Editing a minibinder against a MarR family transcriptional regulator

The target was a MarR family transcriptional regulator from Microbacteriaceae.

Target sequence: MASDSDHDDGPGEAGVGEPSALSRALRRYVEARQASLTEARQLLGVNEFDARALLFIAGHPRSRPTSLREYLGITSAGVTALIDRLEERGAVRREVDPHDRRVNRLTVTVDLSAEPWSALTRFDAAFERALAASADGDAERLAALLETLTDDAAG

Starting binder sequence: LSEVAREVLRAIAEAKRTKDPEKAFQGFLRVREEARRKWGSLTDEQRAIVEGLLVLLERVVFKLSRNQ

Backbone model:
């Protein structure tokens, strides 16, 4: 990826060639979040796609495999193998839709609010609490909030 | 802010106001794809902003879907 990051066409001012406060905050947030997820995956013995799938299904109860495939951006065979693997772990269950027996729905069967699985959600839960406390704002308010969450969650 | 970043911010605002989890999810998929298509035209700083905002949007959408 060629970099021309030192020149920003957008903001109109503020230290050309220096990252904005917003950019620095978001970079820290993404990095801290990724570090937390990596540690959780290692603790739980799941790979990156497994973890993303669990979080997606928890966030979209009774989602179809098609929706999970769209979210992950992988092949149909890939999502089938992933669901099979998670089902073998007892972490996900397929259920036939009672209103359309040709459709399967996915449910998480581990408790993501309790150890050890809560390791996958700890950083995001802290961030969600902070977002719920904030007013809708512009990029400046989001940047300040993100700095706070990154510092707290990484601590 | 790049135009992509503004689109993501608008999607975040819409997801927070809507009560339709499927609409919010499809909005997320749409802006993520827009960011992918325009990724090569963004500077490294613009990419950092878009990537962070997409993570934030994803979390808002997940919360809405879970609460339904």
């Amino acid at each position: 990826m060629a970099s021309d990051s030192d020149h920003d066409d957008g903001p109109g001012e503020a230290g050309v060639g220096e990252p904005s406060a917003l950019s620095r905050a978001l970079r820290r947030y993404v990095e801290a979040r990724q570090a937390s997820l990596t540690e959780a995956r290692q603790l739980l013995g799941v790979n990156e796609f497994d973890a993303r799938a669990l979080l997606f299904i928890a966030g979209h109860p009774r989602s179809r495999p098609t929706s999970l495939r769209e979210y992950l951006g992988i092949t149909s065979a890939g999502v089938t193998a992933l669901i099979d693997r998670l089902e073998e772990r007892g972490a996900v269950r397929r259920e036939v839709d009672p209103h359309d027996r040709r459709v399967n729905r996915l449910t998480v069967t581990v408790d993501l609010s309790a150890e050890p699985w809560s390791a996958l959600t700890r950083f995001d839960a802290a961030f969600e609490r902070a977002l719920a406390a904030s007013a809708d704002g512009d990029a400046e308010r989001l940047a300040a909030l993100l700095e706070t969450l990154t510092d707290d969650a990484a601590g | 802010l790049s135009e992509v970043a503004r689109e993501v911010l608008r999607a975040i605002a819409e997801a927070k106001r809507t009560k339709d989890p499927e609409k919010a999810f499809q909005g997320f998929l749409r802006v993520r794809e827009e960011a992918r298509r325009k990724w090569g035209s963004l500077t490294d700083e613009q990419r950092a902003i878009v990537e962070g905002l997409l993570v934030l949007l994803e979390r808002v959408v997940f919360k809405l879907s879970r609460n339904q």

Every structure and binding outcome here was computed, and none was measured.

The first variant carried E58L. In the binder's third helix, E58 lay against target Y71 and formed a hydrogen bond with it. The variant was predicted to bind far less tightly than the starting design, which remained the template, the best design so far. It could not be placed reliably on the target. Leucine has no polar tip, so losing the bond to the tyrosine was a likely cause.

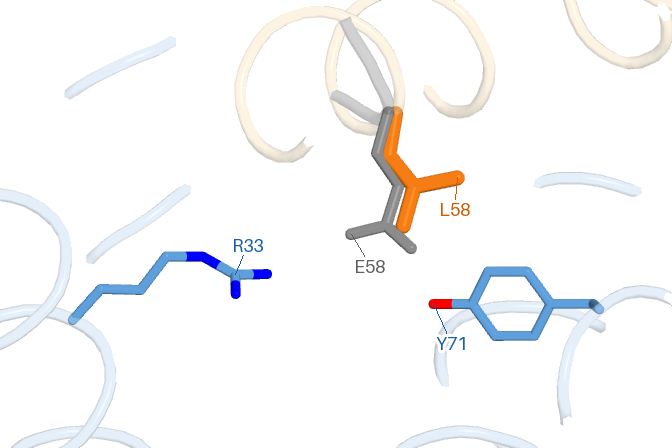
E58L is laid onto the earlier design's pose, with the old side chain gray, the new one orange and target R33 and Y71 blue. These views use one predicted model apiece and draw its polar contacts as dashes; the text goes by what most predictions agree on, which may be fewer bonds.

R66A shortened a residue near the end of the third helix, where arginine had rested against target G59 and shared a backbone-to-backbone hydrogen bond with it. Carrying R66A, the binder was expected to attach more firmly. Alanine gave up the packing but kept the bond, which needs no particular side chain. The long, flexible arginine may have cost more to accommodate than it returned. R66A entered the template.

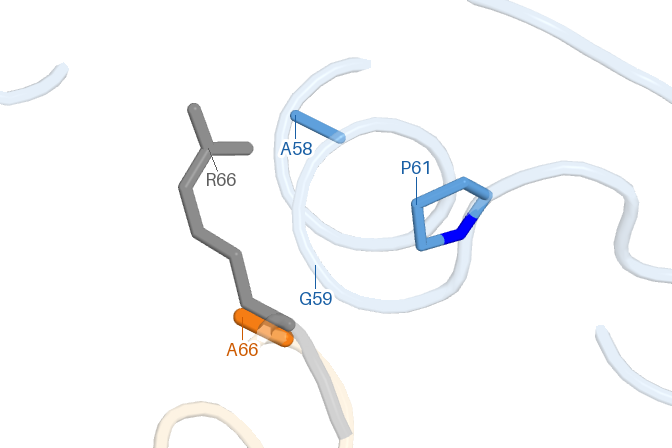
R66A is shown with target A58, G59 and P61.

V55E put an acid in the middle of the third helix, where valine had nestled against target Y29 and R33. Relative to the template, its predicted binding was much worse, and no trustworthy bound arrangement emerged. A nearby arginine does not guarantee a salt bridge. The valine probably used the nonpolar parts of its neighbours, a setting where a charge would be costly to bury.

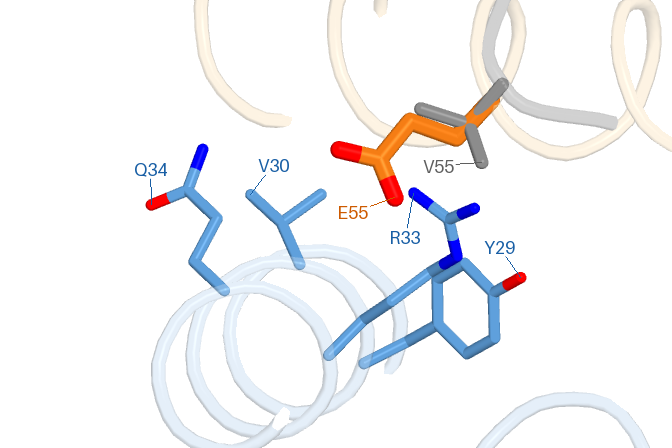
V55E is shown with target Y29, V30, R33 and Q34.

S65Y enlarged a serine late in the third helix that had touched target H60 and hydrogen-bonded to it. Against the template, the variant lost heavily on predicted affinity. Its position on the target was too uncertain to read contacts from, but a plausible explanation was that the ring needed more room than this site offered.

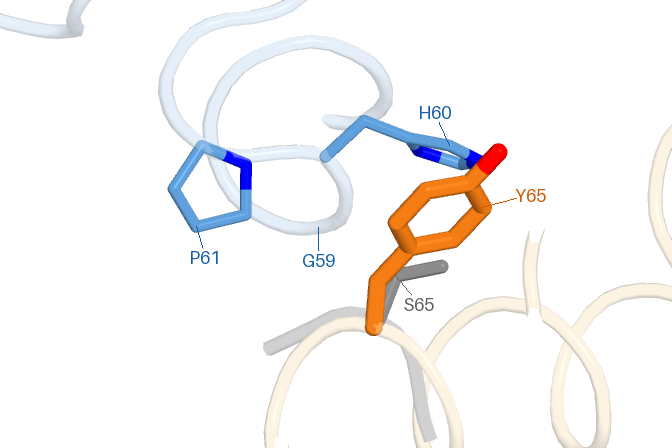
S65Y appears beside target G59, H60 and P61.

F62L replaced a third-helix ring that had sat among target F56, H60 and Y71. The variant was predicted to bind far less tightly than the template. Of those partners, leucine reached only F56, suggesting that hydrophobic character alone could not replace a broad aromatic face. Gains elsewhere did not compensate: binder R10 bonded to the backbone of target A153, binder R59 paired with target E128, and binder S65 met target G59.

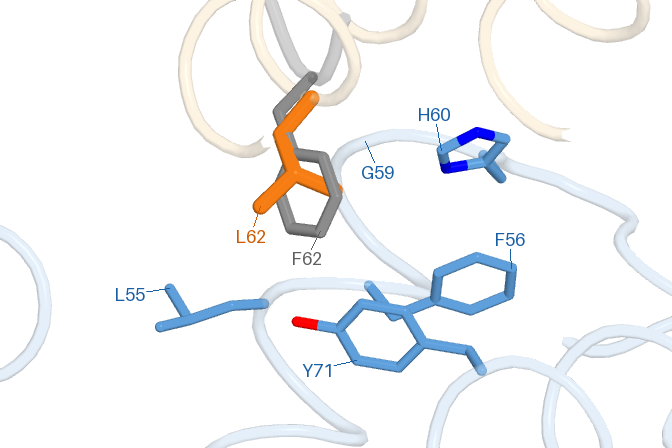
F62L is shown among target L55, F56, G59, H60 and Y71.

L9M altered the binder's first helix, where leucine had leaned on target L146 and T150. With L9M, the binder was expected to attach much less firmly. Methionine kept no consistent contact with the target. Although similar in size, it is unbranched and more flexible, and it probably filled this patch less snugly.

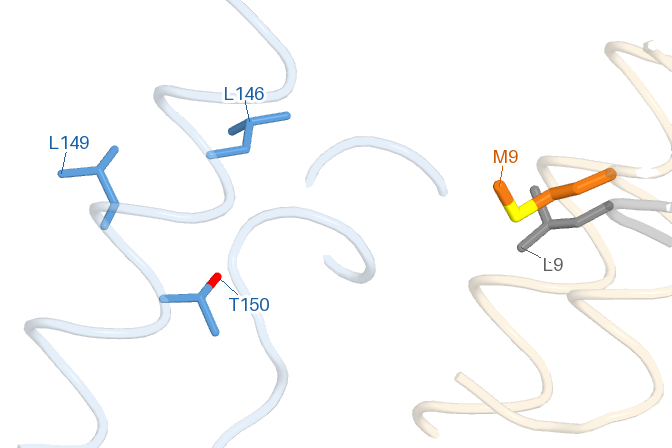
L9M appears with target L146, L149 and T150.

V55W swapped the valine against target Y29 and R33 for the largest aromatic side chain. Compared with the template, modelled binding was far worse, and the binder found no dependable placement. Tryptophan is largely nonpolar, so the trouble was probably bulk, which could have held the helix away from the target.

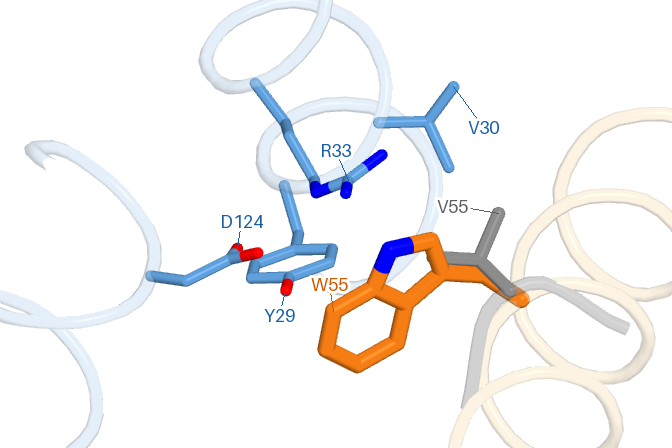
V55W is shown with target Y29, V30, R33 and D124.

S65Q put a longer polar side chain in place of the serine bonded to target H60. The variant fell far behind the template on computed affinity. Glutamine touched target G59 and H60 without that hydrogen bond, and binder A66 lost its backbone bond to target G59, although binder R59 gained a salt bridge with target E128. As with tyrosine, extra size seemed to crowd the end of the helix.

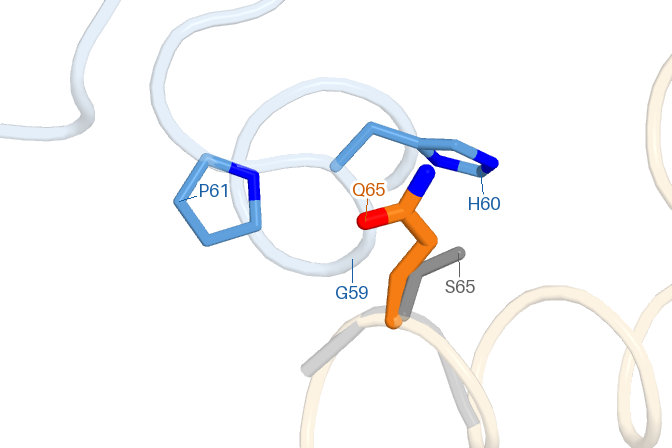
S65Q appears beside target G59, H60 and P61.

F62W enlarged the binder's ring among target F56, H60 and Y71. The variant was predicted to bind much less tightly than the template. Tryptophan lost those partners and lay against target G59 instead, while binder R10 gained a hydrogen bond to the backbone of target A153. Together with the leucine result, this suggested a site that fitted the particular size and shape of phenylalanine.

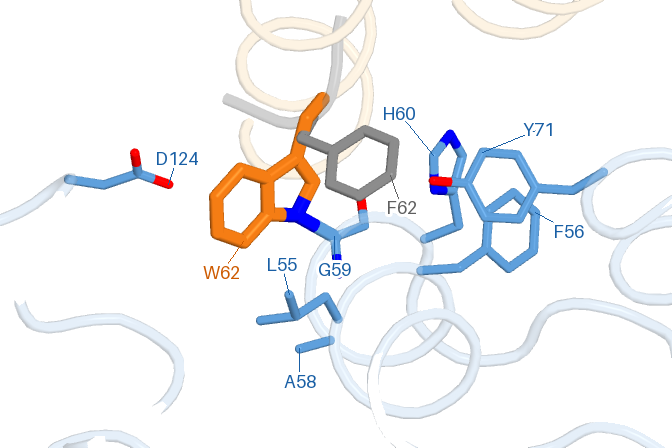
F62W is shown among target L55, F56, A58, G59, H60, Y71 and D124.

L29M changed a second-helix leucine that had rested on target E70. Carrying it, the binder was expected to attach less firmly. Methionine shifted to target Y71, and binder R32 lost its hydrogen bond to the backbone of target E70. The leucine may have helped to keep that neighbouring bond in position.

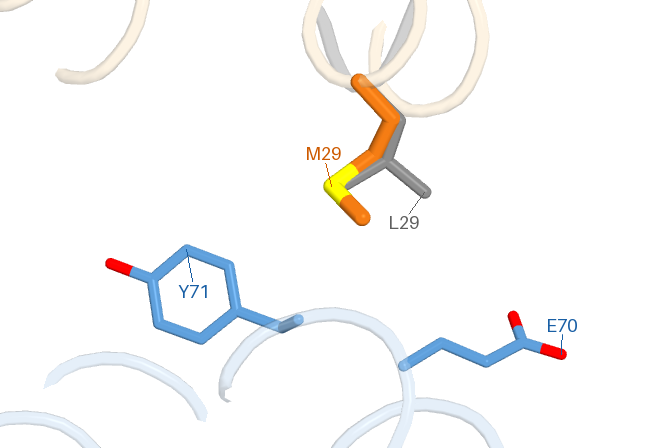
L29M appears with target E70 and Y71.

V60L lengthened a third-helix residue that had no lasting contact with the target. Relative to the template, its predicted binding was better. Leucine made no lasting contact either, so the interface did not explain the gain. It generally suits a helix better than valine does and may have steadied the binder's own fold. V60L joined R66A in the template.

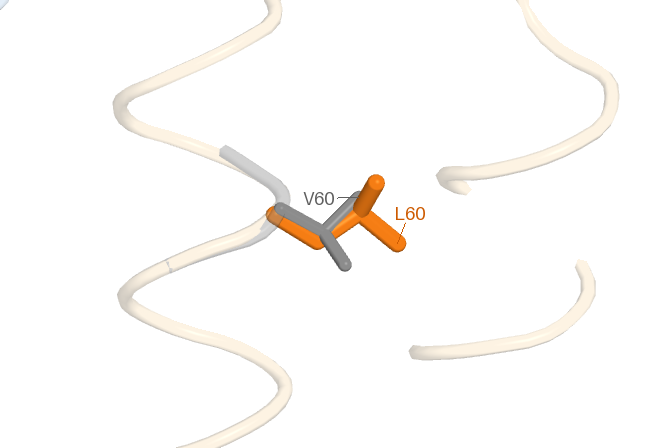
V60L is shown with no target residue near enough to draw.

V61I added a carbon to the next residue along, a valine that only grazed target H60. Against the template, the variant lost by a wide margin on predicted affinity. Isoleucine still only grazed that histidine, and binder L53 gained contact with target L26, but binder A66 lost its packing and backbone bond with target G59. The added bulk may have nudged the helix end out of place.

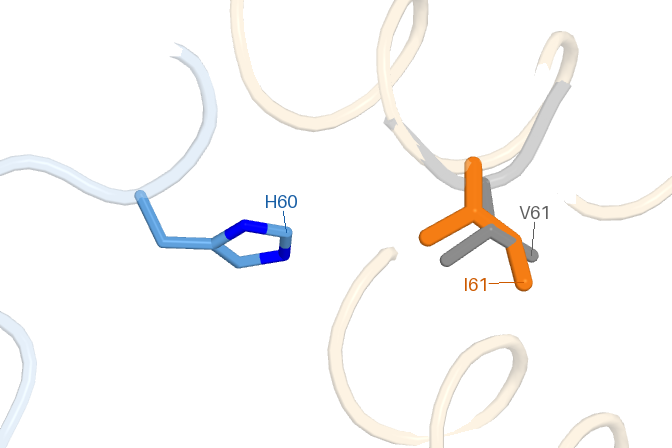
V61I appears beside target H60.

V55A trimmed the valine that lay against target Y29 and R33. The variant was predicted to bind far less tightly than the template. Alanine kept target Y29 but no longer reached R33, and binder L56 also lost its hold on that tyrosine. Taken with the glutamate and tryptophan results, this pointed to a need for a nonpolar side chain of about valine's size.

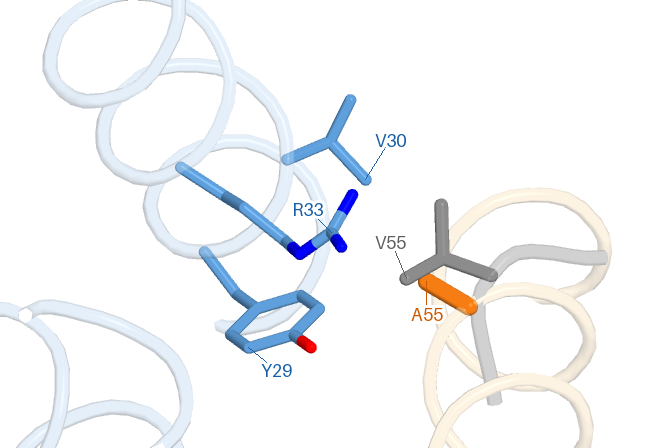
V55A is shown with target Y29, V30 and R33.

R59E reversed a charge in the third helix. The arginine had pressed against target D124 and formed a salt bridge with it, while sitting close to the like charge of target R33. With R59E, the binder was expected to attach far less firmly, and no reliable complex was obtained. Facing the aspartate with another acid probably cost more than any attraction to target R33 could repay.

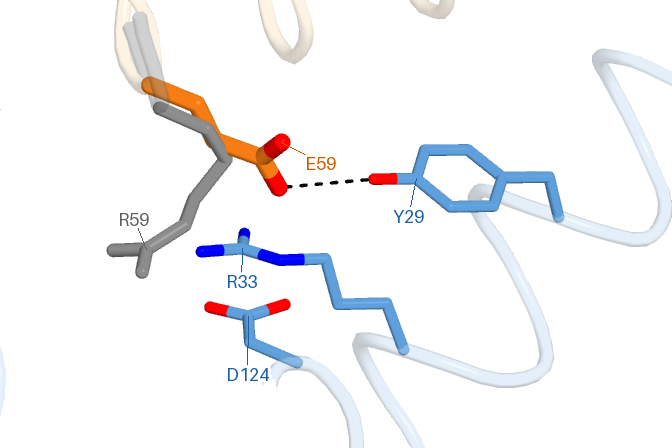
R59E appears with target Y29, R33 and D124.

S65G removed the side chain of the serine that touched and hydrogen-bonded to target H60. Compared with the template, modelled binding was better. Glycine gave up the bond and only brushed target G59 and P61. Since both larger replacements had fared badly, room for a close approach seemed to matter more here than the bond did. S65G was carried forward with R66A and V60L.

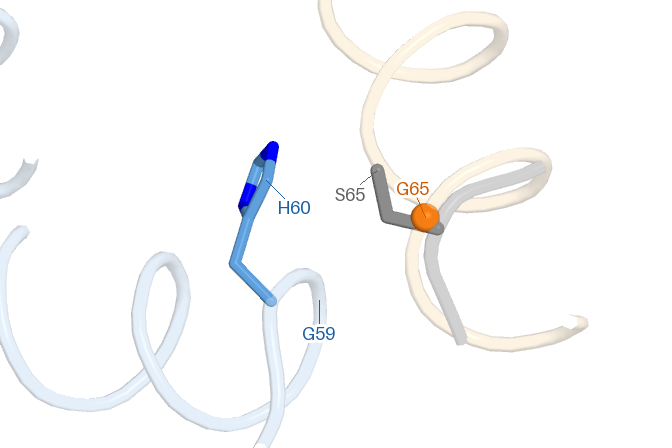
S65G is shown beside target G59 and H60.

T43N changed a residue in the loop before the binder's third helix, where threonine had made only glancing contact with target E13. The variant roughly tied with the template on predicted affinity and was not kept. Asparagine had no persistent target contact, while binder L9 picked up target L146. This loop position probably contributed little with either residue.

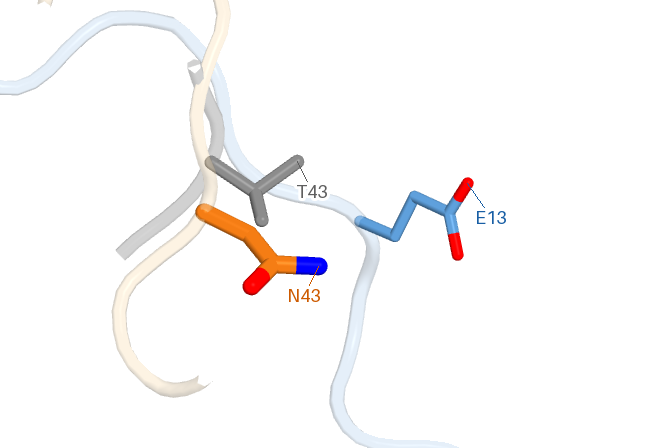
T43N appears with target E13.

A66L enlarged the alanine whose backbone was bonded to that of target G59. The variant was predicted to bind less tightly than the template. Leucine kept the bond and settled against target G59 and P61, and binder F25 gained contact with target S67. These added contacts did not explain the loss, though it agreed with the earlier preference for alanine over the larger arginine.

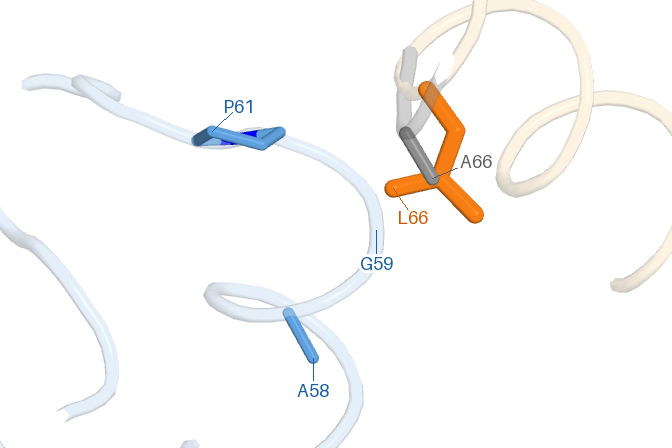
A66L is shown with target A58, G59 and P61.

The best design overall carried V60L/S65G/R66A. It was predicted to bind far better than the starting design, and its interface was modelled with confidence.

Final binder sequence: LSEVAREVLRAIAEAKRTKDPEKAFQGFLRVREEARRKWGSLTDEQRAIVEGLLVLLERLVFKLGANQ

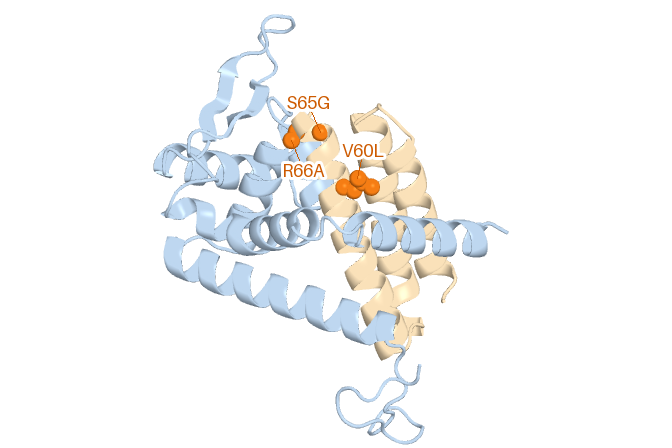
The whole final complex is shown with the target pale blue, the binder pale orange and the side chains that differ from the start as orange spheres.

The predictions favored a binder whose third helix carried most of the interface. On that helix they preferred a compact, nonpolar V55 against target Y29 and R33, a hydrogen-bonding E58 at target Y71, a positive R59 facing target D124 and E128, and the ring of F62 among target F56, H60 and Y71. On the other helices, leucine was preferred to methionine at binder position 9, against target L149 and T150, and at position 29, against target E70. Other contacts, including binder F25, F28 and R32 with target Y71 and binder K63 with target E128, appeared in the final model but were never tested by an edit.

Near target G59 to P61, the predictions favored small residues, glycine at binder position 65 and alanine at 66, with the backbone bond to target G59 intact. Away from direct contact, they favored leucine at binder position 60. They disfavored added bulk at binder positions 61, 65 and 66, an acid at 55 or 59, a nonpolar leucine at 58, and both the larger and the smaller side chains tried at 55 and 62.